# Substitutions in a minibinder against an ABM domain-containing protein

The target is an ABM domain-containing protein from Alphaproteobacteria.

Target sequence: MSYPHIISLIGYFTIPAENASAFRKNCEKMVALRDKEPGHLASAYSFDDNGGAVSREDYVSADAIIEHMKIGAHVFESTKALVEITGVEVHGPRDELEKLRGTLEPMQPRFFVTEYGFRR

Starting binder sequence: PPSPEEEERRERRTEELWAEMMRELAEEAERIREEFRRRRGEGGPDFEEEFERAMRRVRISGVLDYMAKVAELQ

Modelled complex:
């Protein structure tokens, strides 16, 4: 087994200043969903000083990502009214990425096959 | 807990929702292409970026709408 069997989802956001507080509350709601999602291994939202943000998410499988999208759907709908989602990337083992391609293809994310690395 | 028959109905509805999303995306994409085609030559220096941002926004919104509808199927 190569680098751990982890799938990472990376989201990029541009946040209008008037929506920053509401977006941050939605980030809190998303993080709180972890109790319903044992396959959601890590979640972090990081912010710059200019209205940009990046989410970094790790999952055990493509199915865990799909489950997160269903469980968080209401929050995602609220979020897309607040911000522009400027990009989506998915990183992981080729076979897991292929499982996601059908569902995610219409949004045209960037796919990156993970070939090197380690995790403690 | 859903029966096998309920799971089959949800799968059919999921497939229908996917087809609806794909039709809506195609229609929205064509509307955006037509608007930008009409504006070609009148756009500023960032015209191509503006077009790509509009397309990306529609694509991402469409998938998120689809997932919200699928989530409603329980």
């Amino acid at each position: 087994m190569s680098y751990p069997h982890i799938i990472s989802l990376i989201g990029y956001f541009t946040i209008p200043a008037e929506n920053a507080s509401a977006f941050r509350k939605n980030c809190e709601k998303m993080v709180a969903l972890r109790d319903k999602e044992p396959g959601h291994l890590a979640s972090a939202y990081s912010f710059d000083d200019n209205g940009g943000a990046v989410s970094r998410e790790d999952y055990v499988s493509a199915d865990a990502i799909i489950e997160h999208m269903k469980i968080g759907a209401h929050v995602f709908e609220s979020t897309k009214a607040l911000v522009e989602i400027t990009g989506v990337e998915v990183h992981g083992p080729r076979d897991e990425l292929e499982k996601l391609r059908g569902t995610l293809e219409p949004m045209q994310p960037r796919f990156f096959v993970t070939e090197y690395g380690f995790r403690r | 807990p859903p029966s096998p028959e309920e799971e089959e109905r949800r799968e059919r509805r999921t497939e229908e929702l996917w087809a609806e999303m794909m039709r809506e995306l195609a229609e929205e994409a064509e509307r955006i292409r037509e608007e930008f085609r009409r504006r070609r030559g009148e756009g500023g220096p960032d015209f191509e970026e503006e077009f790509e941002r509009a397309m990306r926004r529609v694509r991402i919104s469409g998938v998120l709408d689809y997932m919200a509808k699928v989530a409603e199927l329980q």

All structures and binding effects described here are computed, and none has been measured.

## The binder's second helix

The first step substitutes Met67→Val in the binder's second helix, where methionine rests against target Met69 and Lys70. Predicted affinity is lower, so the starting design remains the current lead. Valine touches the same residues, leaving the loss unexplained by contacts, though a short, β-branched side chain probably fills less space and suits a helix less well.

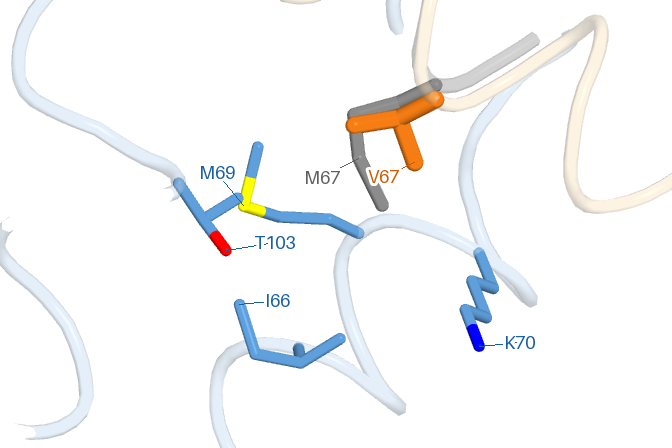
Met67→Val near target Ile66, Met69, Lys70 and Thr103, with the old side chain gray, the new one orange and target residues blue. Throughout, dashed lines are the polar contacts of just the one model drawn; the description keeps to bonds found in a majority of the models.

Asp65→Lys reverses the charge of a binder residue that forms a salt bridge with target Lys80 and a backbone hydrogen bond to the like-charged target Glu77. Predicted binding is much weaker. The lysine only grazes Glu77 and the bridge is gone, despite added packing elsewhere against target Glu84 and Met107. Pairing with Lys80 seems to matter more than relieving repulsion from Glu77.

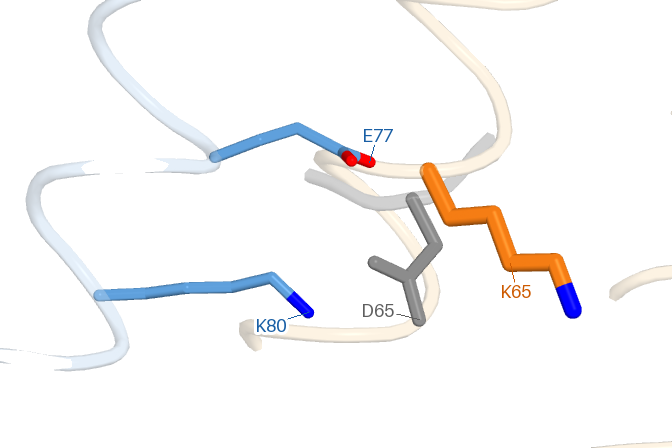
Asp65→Lys beside target Glu77 and Lys80.

Binder Arg59 lies against target Pro106 and Gln108 and hydrogen-bonds to the latter. With Arg59→Leu, the design is far less likely to bind, by the model, and no reliable bound arrangement emerges. Leucine presumably lacks both the reach and the polar tip needed to engage Gln108.

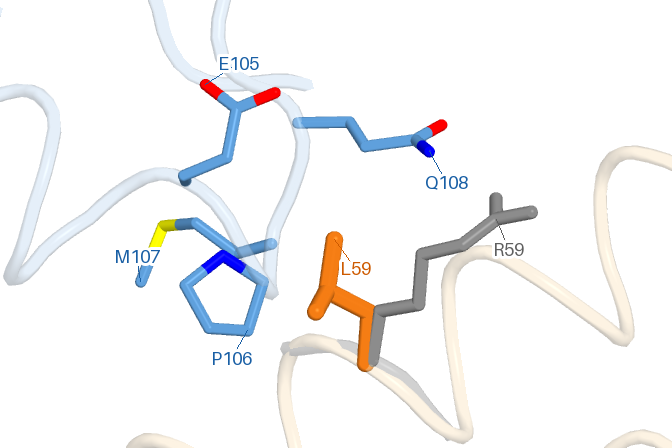
Arg59→Leu overlaid on the earlier pose, near target Pro106, Met107 and Gln108.

Arg56→Tyr replaces a binder side chain that leans on Thr86, in a target strand, and hydrogen-bonds to its backbone. The substitution is expected to reduce affinity. Tyrosine contacts target Thr86 and Gly87 and bonds to the backbones of target Val88 and Met107. Binder Arg57 gains a salt bridge to target Glu84, while binder Met22 leaves target Pro106. The gains make the result hard to explain, but the binder may sit less favorably overall.

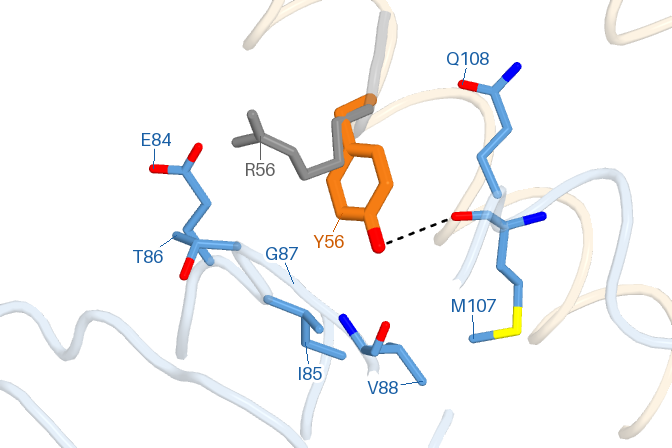
Arg56→Tyr with target Glu84 through Val88, Met107 and Gln108.

The next step combines Arg56→Met, Arg59→Tyr, Ile60→Met and Ala71→Asp. The arginines engage target Thr86, Pro106 and Gln108, the isoleucine touches target Ile85, and the alanine meets target Lys70. Predicted affinity is far lower, and the binder cannot be placed with confidence. Losing the arginines' hydrogen bonds is a plausible cause, although no single substitution can be blamed.

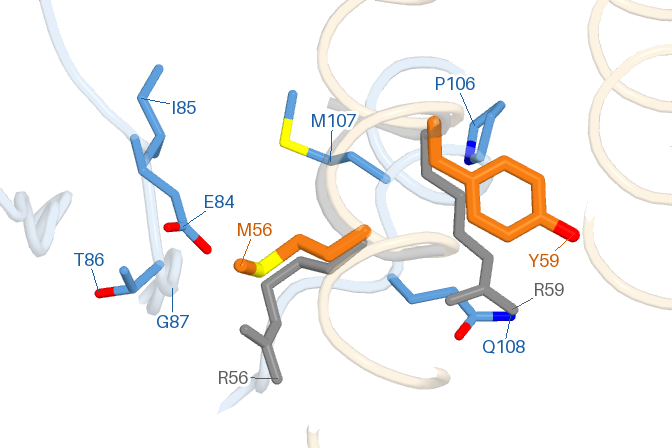
Arg56→Met and Arg59→Tyr overlaid on the earlier pose, near target Glu84 through Gly87 and Pro106 through Gln108.

## Around target Lys80

Ser61→Asp puts a carboxylate where the binder's serine hydrogen-bonds to target Lys80. Predicted binding is stronger, and this design becomes the current lead. Aspartate rests against Lys80 without a modelled salt bridge. Nearby, binder Arg56 gains a salt bridge to target Glu84 and a hydrogen bond to the backbone of target Ile85, and binder Arg57 bonds to the Lys80 backbone. The benefit may come from a complementary charge near the lysine together with better-seated arginines.

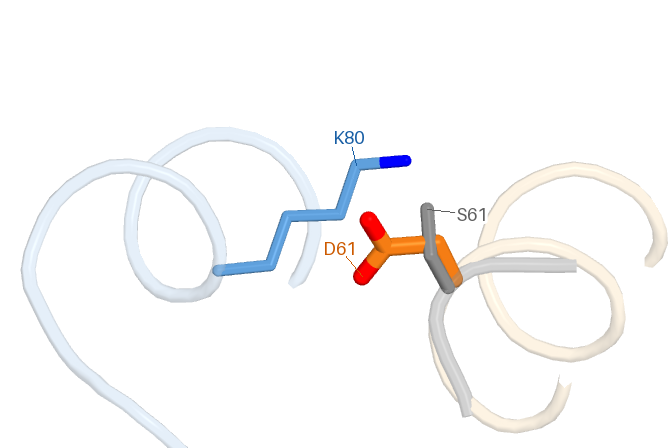
Ser61→Asp next to target Lys80.

On that background come Leu25→Ile, Arg59→Val, Asp61→Trp and Gln74→Glu. In the current lead, binder Leu25 and Gln74 only brush target Pro106 and Lys70, respectively. Binder Arg59 spans target Pro106 through Gln108, and binder Asp61 meets target Lys80. The set is expected to reduce affinity greatly. Tryptophan spreads over target Phe76, Thr79, Lys80 and Ile85, but valine misses Gln108, and the other new residues make no lasting contact. Binder Met21 and Met22 also leave Pro106, and binder Leu64 leaves Phe76. The large ring may displace its neighbors, though its effect cannot be separated from the loss of Arg59.

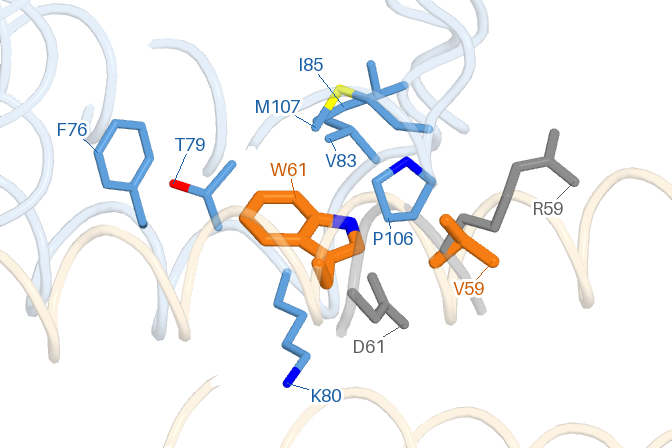
Arg59→Val and Asp61→Trp among target Phe76, Thr79, Lys80, Ile85, Pro106 and Met107.

Another step joins Ser3→Thr, Met22→Glu and Glu24→Gln with the reversion Asp61→Ser. Of the old residues, only the methionine, on target Pro106, and the aspartate, on target Lys80, make consistent contact. Predicted binding is far weaker. Serine again hydrogen-bonds to Lys80, but binder Arg56 and Arg57 lose their bonds to the target backbone, and binder Glu22 does not hold Pro106. This fits the idea that Asp61 supports the arginines, with the lost methionine packing perhaps adding to the cost.

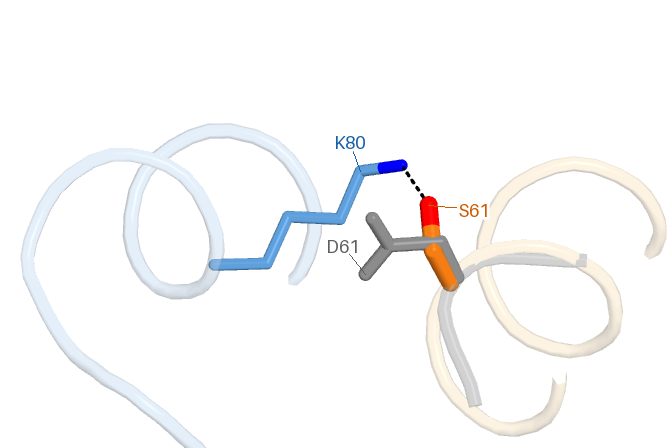
Asp61→Ser beside target Lys80.

## Target Pro106 and Glu84

In the binder's first helix, Trp18→Phe shrinks a ring that covers target Thr103 and Pro106. By the model, this variant is less likely to bind. Phenylalanine keeps Pro106 but gives up Thr103, and binder Asp65 loses its backbone hydrogen bond to target Glu77. In this setting, the smaller ring appears to cover too little of the target helix.

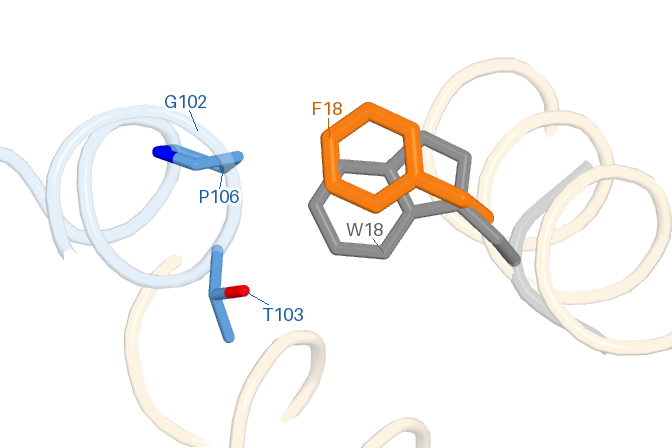
Trp18→Phe against target Gly102, Thr103 and Pro106.

Arg59→Leu, Ile60→Arg, Leu64→Ala and Glu72→Asp are then made together. On the target, the original arginine contacts Pro106 through Gln108, the isoleucine Ile85, and the leucine Phe76 and Lys80, while the glutamate hydrogen-bonds to His74. Predicted affinity is much lower, with no dependable pose to inspect. Arg59→Leu was already costly alone in the starting design, and removing nonpolar packing at binder positions 60 and 64 may compound the damage.

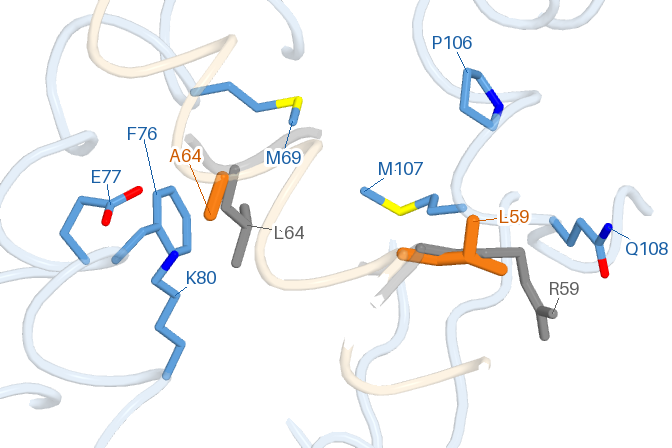
Arg59→Leu and Leu64→Ala overlaid on the earlier pose, near target Phe76, Lys80 and Pro106 through Gln108.

Arg53→Leu changes a binder residue that forms a salt bridge with target Glu84. This is expected to reduce affinity sharply, and the model finds no convincing placement. The charge pair probably helps fix the second helix against the target strand, even though binder Arg56 also reaches Glu84 in the current lead.

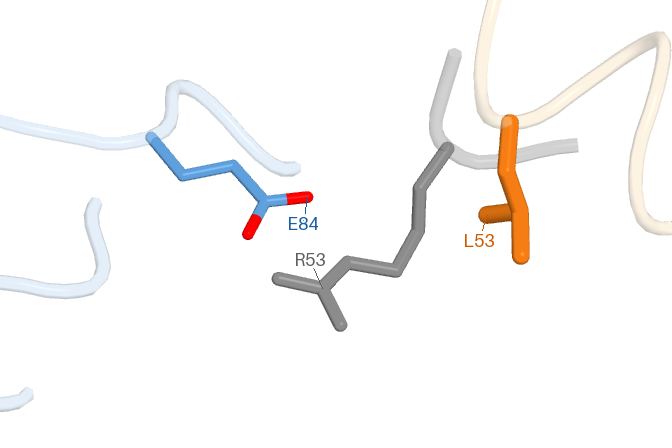
Arg53→Leu with target Glu84.

## The target helix bearing Met69 and His74

Glu72→Ala removes the binder carboxylate that hydrogen-bonds to target His74. Predicted affinity is essentially unchanged, and the current lead keeps its glutamate. Alanine makes no persistent contact, which suggests that the bond contributes little, perhaps because water satisfies these groups about as well.

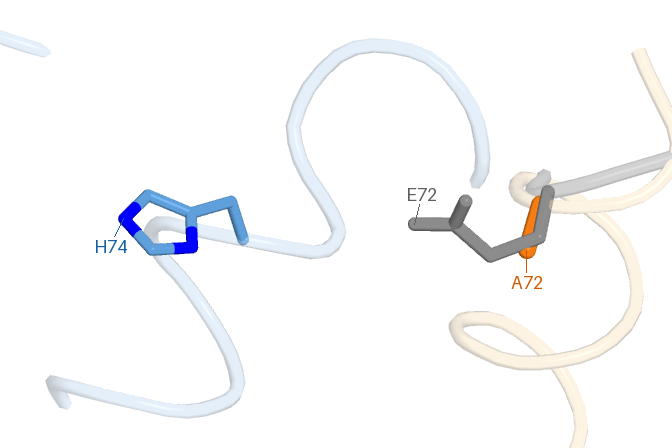
Glu72→Ala near target His74.

Met67→Asp places a charge where the binder's methionine lies on target Met69 and Lys70. The design is much less likely to bind, by the model, and has no well-defined pose. Despite the nearby lysine, the site seems to want nonpolar bulk, and burying a short carboxylate there would be costly.

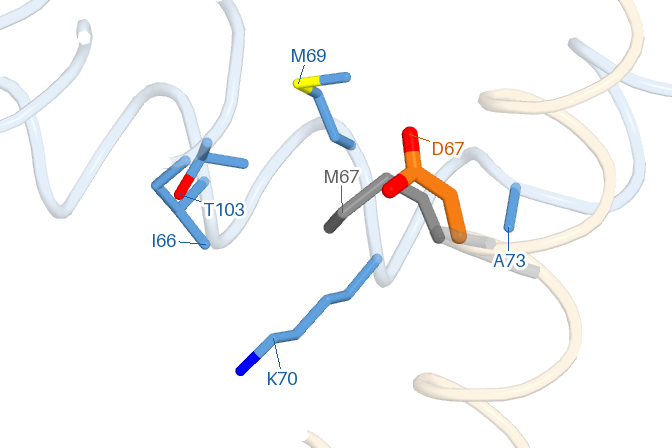
Met67→Asp overlaid on the earlier pose, among target Ile66, Met69, Lys70, Ala73 and Thr103.

With Glu72→Gln, the binder's hydrogen-bond partner for target His74 becomes a neutral amide. Predicted binding stays about the same, and the substitution is not carried forward. Like alanine, glutamine forms no stable contact, again implying that this bond is dispensable.

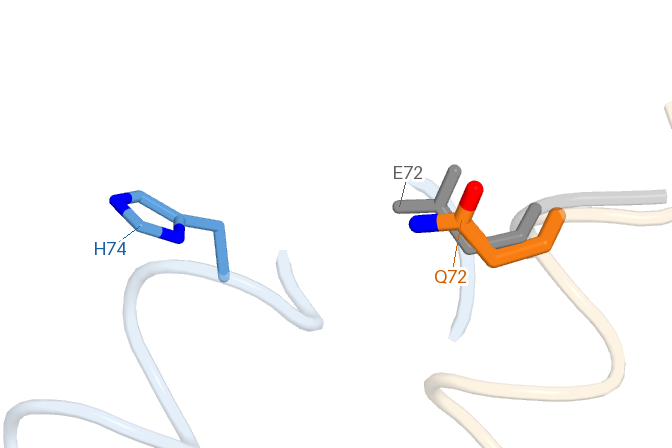
Glu72→Gln near target His74.

Trp18→Phe returns alongside Ala19→Glu, Arg57→Lys and Met67→Phe. Beforehand, the tryptophan covers target Thr103 and Pro106, the alanine has no regular partner, the arginine bonds to the backbone of target Lys80, and the methionine touches target Met69 and Lys70. Predicted affinity is higher, and all four substitutions pass into the current lead.

Binder Phe67 keeps the methionine's contacts and also reaches target Ile66, Thr103 and Leu104, bridging two helical stretches. Binder Phe18 holds both Thr103 and Pro106 this time, while binder Lys57 only skims Lys80 and binder Glu19 stays free of the target. Fuller packing by Phe67 is an attractive explanation, consistent with the losses for valine and aspartate there, but no variant isolates it.

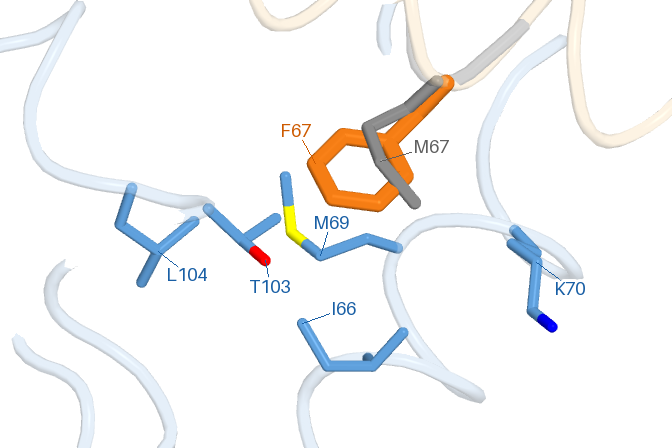
Met67→Phe among target Ile66, Met69, Lys70, Thr103 and Leu104.

## The binder's first helix

Glu24→Gly removes a binder side chain that has no sustained contact with the target. Predicted affinity is about the same, so the current lead stands. Glycine gains no contact either, and its tendency to loosen helices apparently matters little to the prediction here.

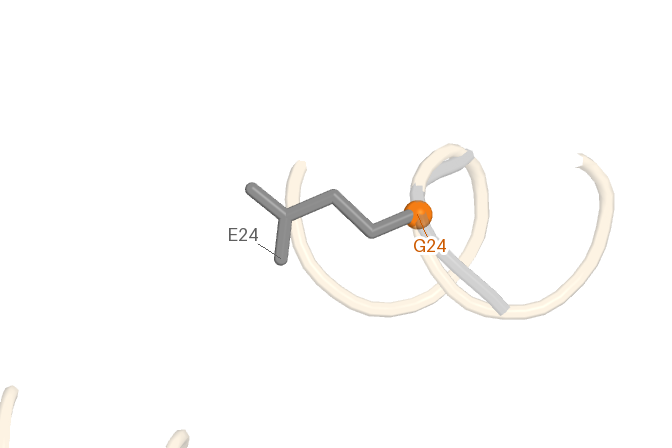
Glu24→Gly, with no target residue close enough to be drawn.

## The whole interface

The best design overall carries Trp18→Phe, Ala19→Glu, Arg57→Lys, Ser61→Asp and Met67→Phe. Its predicted binding is much stronger than that of the starting design, and its interface is modelled with confidence.

Final binder sequence: PPSPEEEERRERRTEELFEEMMRELAEEAERIREEFRRRRGEGGPDFEEEFERAMRKVRIDGVLDYFAKVAELQ

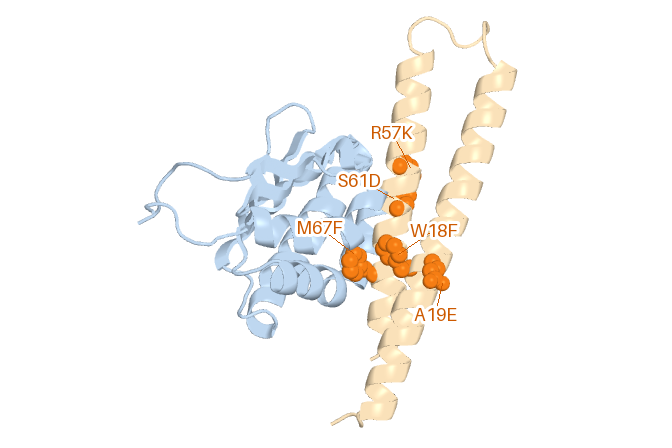
The final complex, with the target pale blue, the binder pale orange and side chains that differ from the start as orange spheres.

The predictions favor a second helix that combines polar anchors with nonpolar packing. Binder Arg53 and Arg56 pair with target Glu84, Arg56 also bonds to the strand's backbone, and binder Arg59 reaches target Gln108. Aspartates at binder positions 61 and 65 suit target Lys80. Binder position 67 appears to need a large hydrophobic side chain between target Met69 and Leu104, with phenylalanine present in the best combination.

Binder Ile60, Val63 and Leu64 supply further packing, though none was varied alone. From the first helix, an aromatic residue at 18 joins Met21 and Met22 over target Pro106, with phenylalanine favored only in combination. Binder positions 24 and 72 tolerate the substitutions tried singly.

The predictions argue against trading the anchoring arginines for hydrophobic or aromatic residues, placing a positive charge at 65, or putting a small or acidic side chain at 67. They also discourage gaining new contacts at the expense of those already made around target Lys80 and Pro106.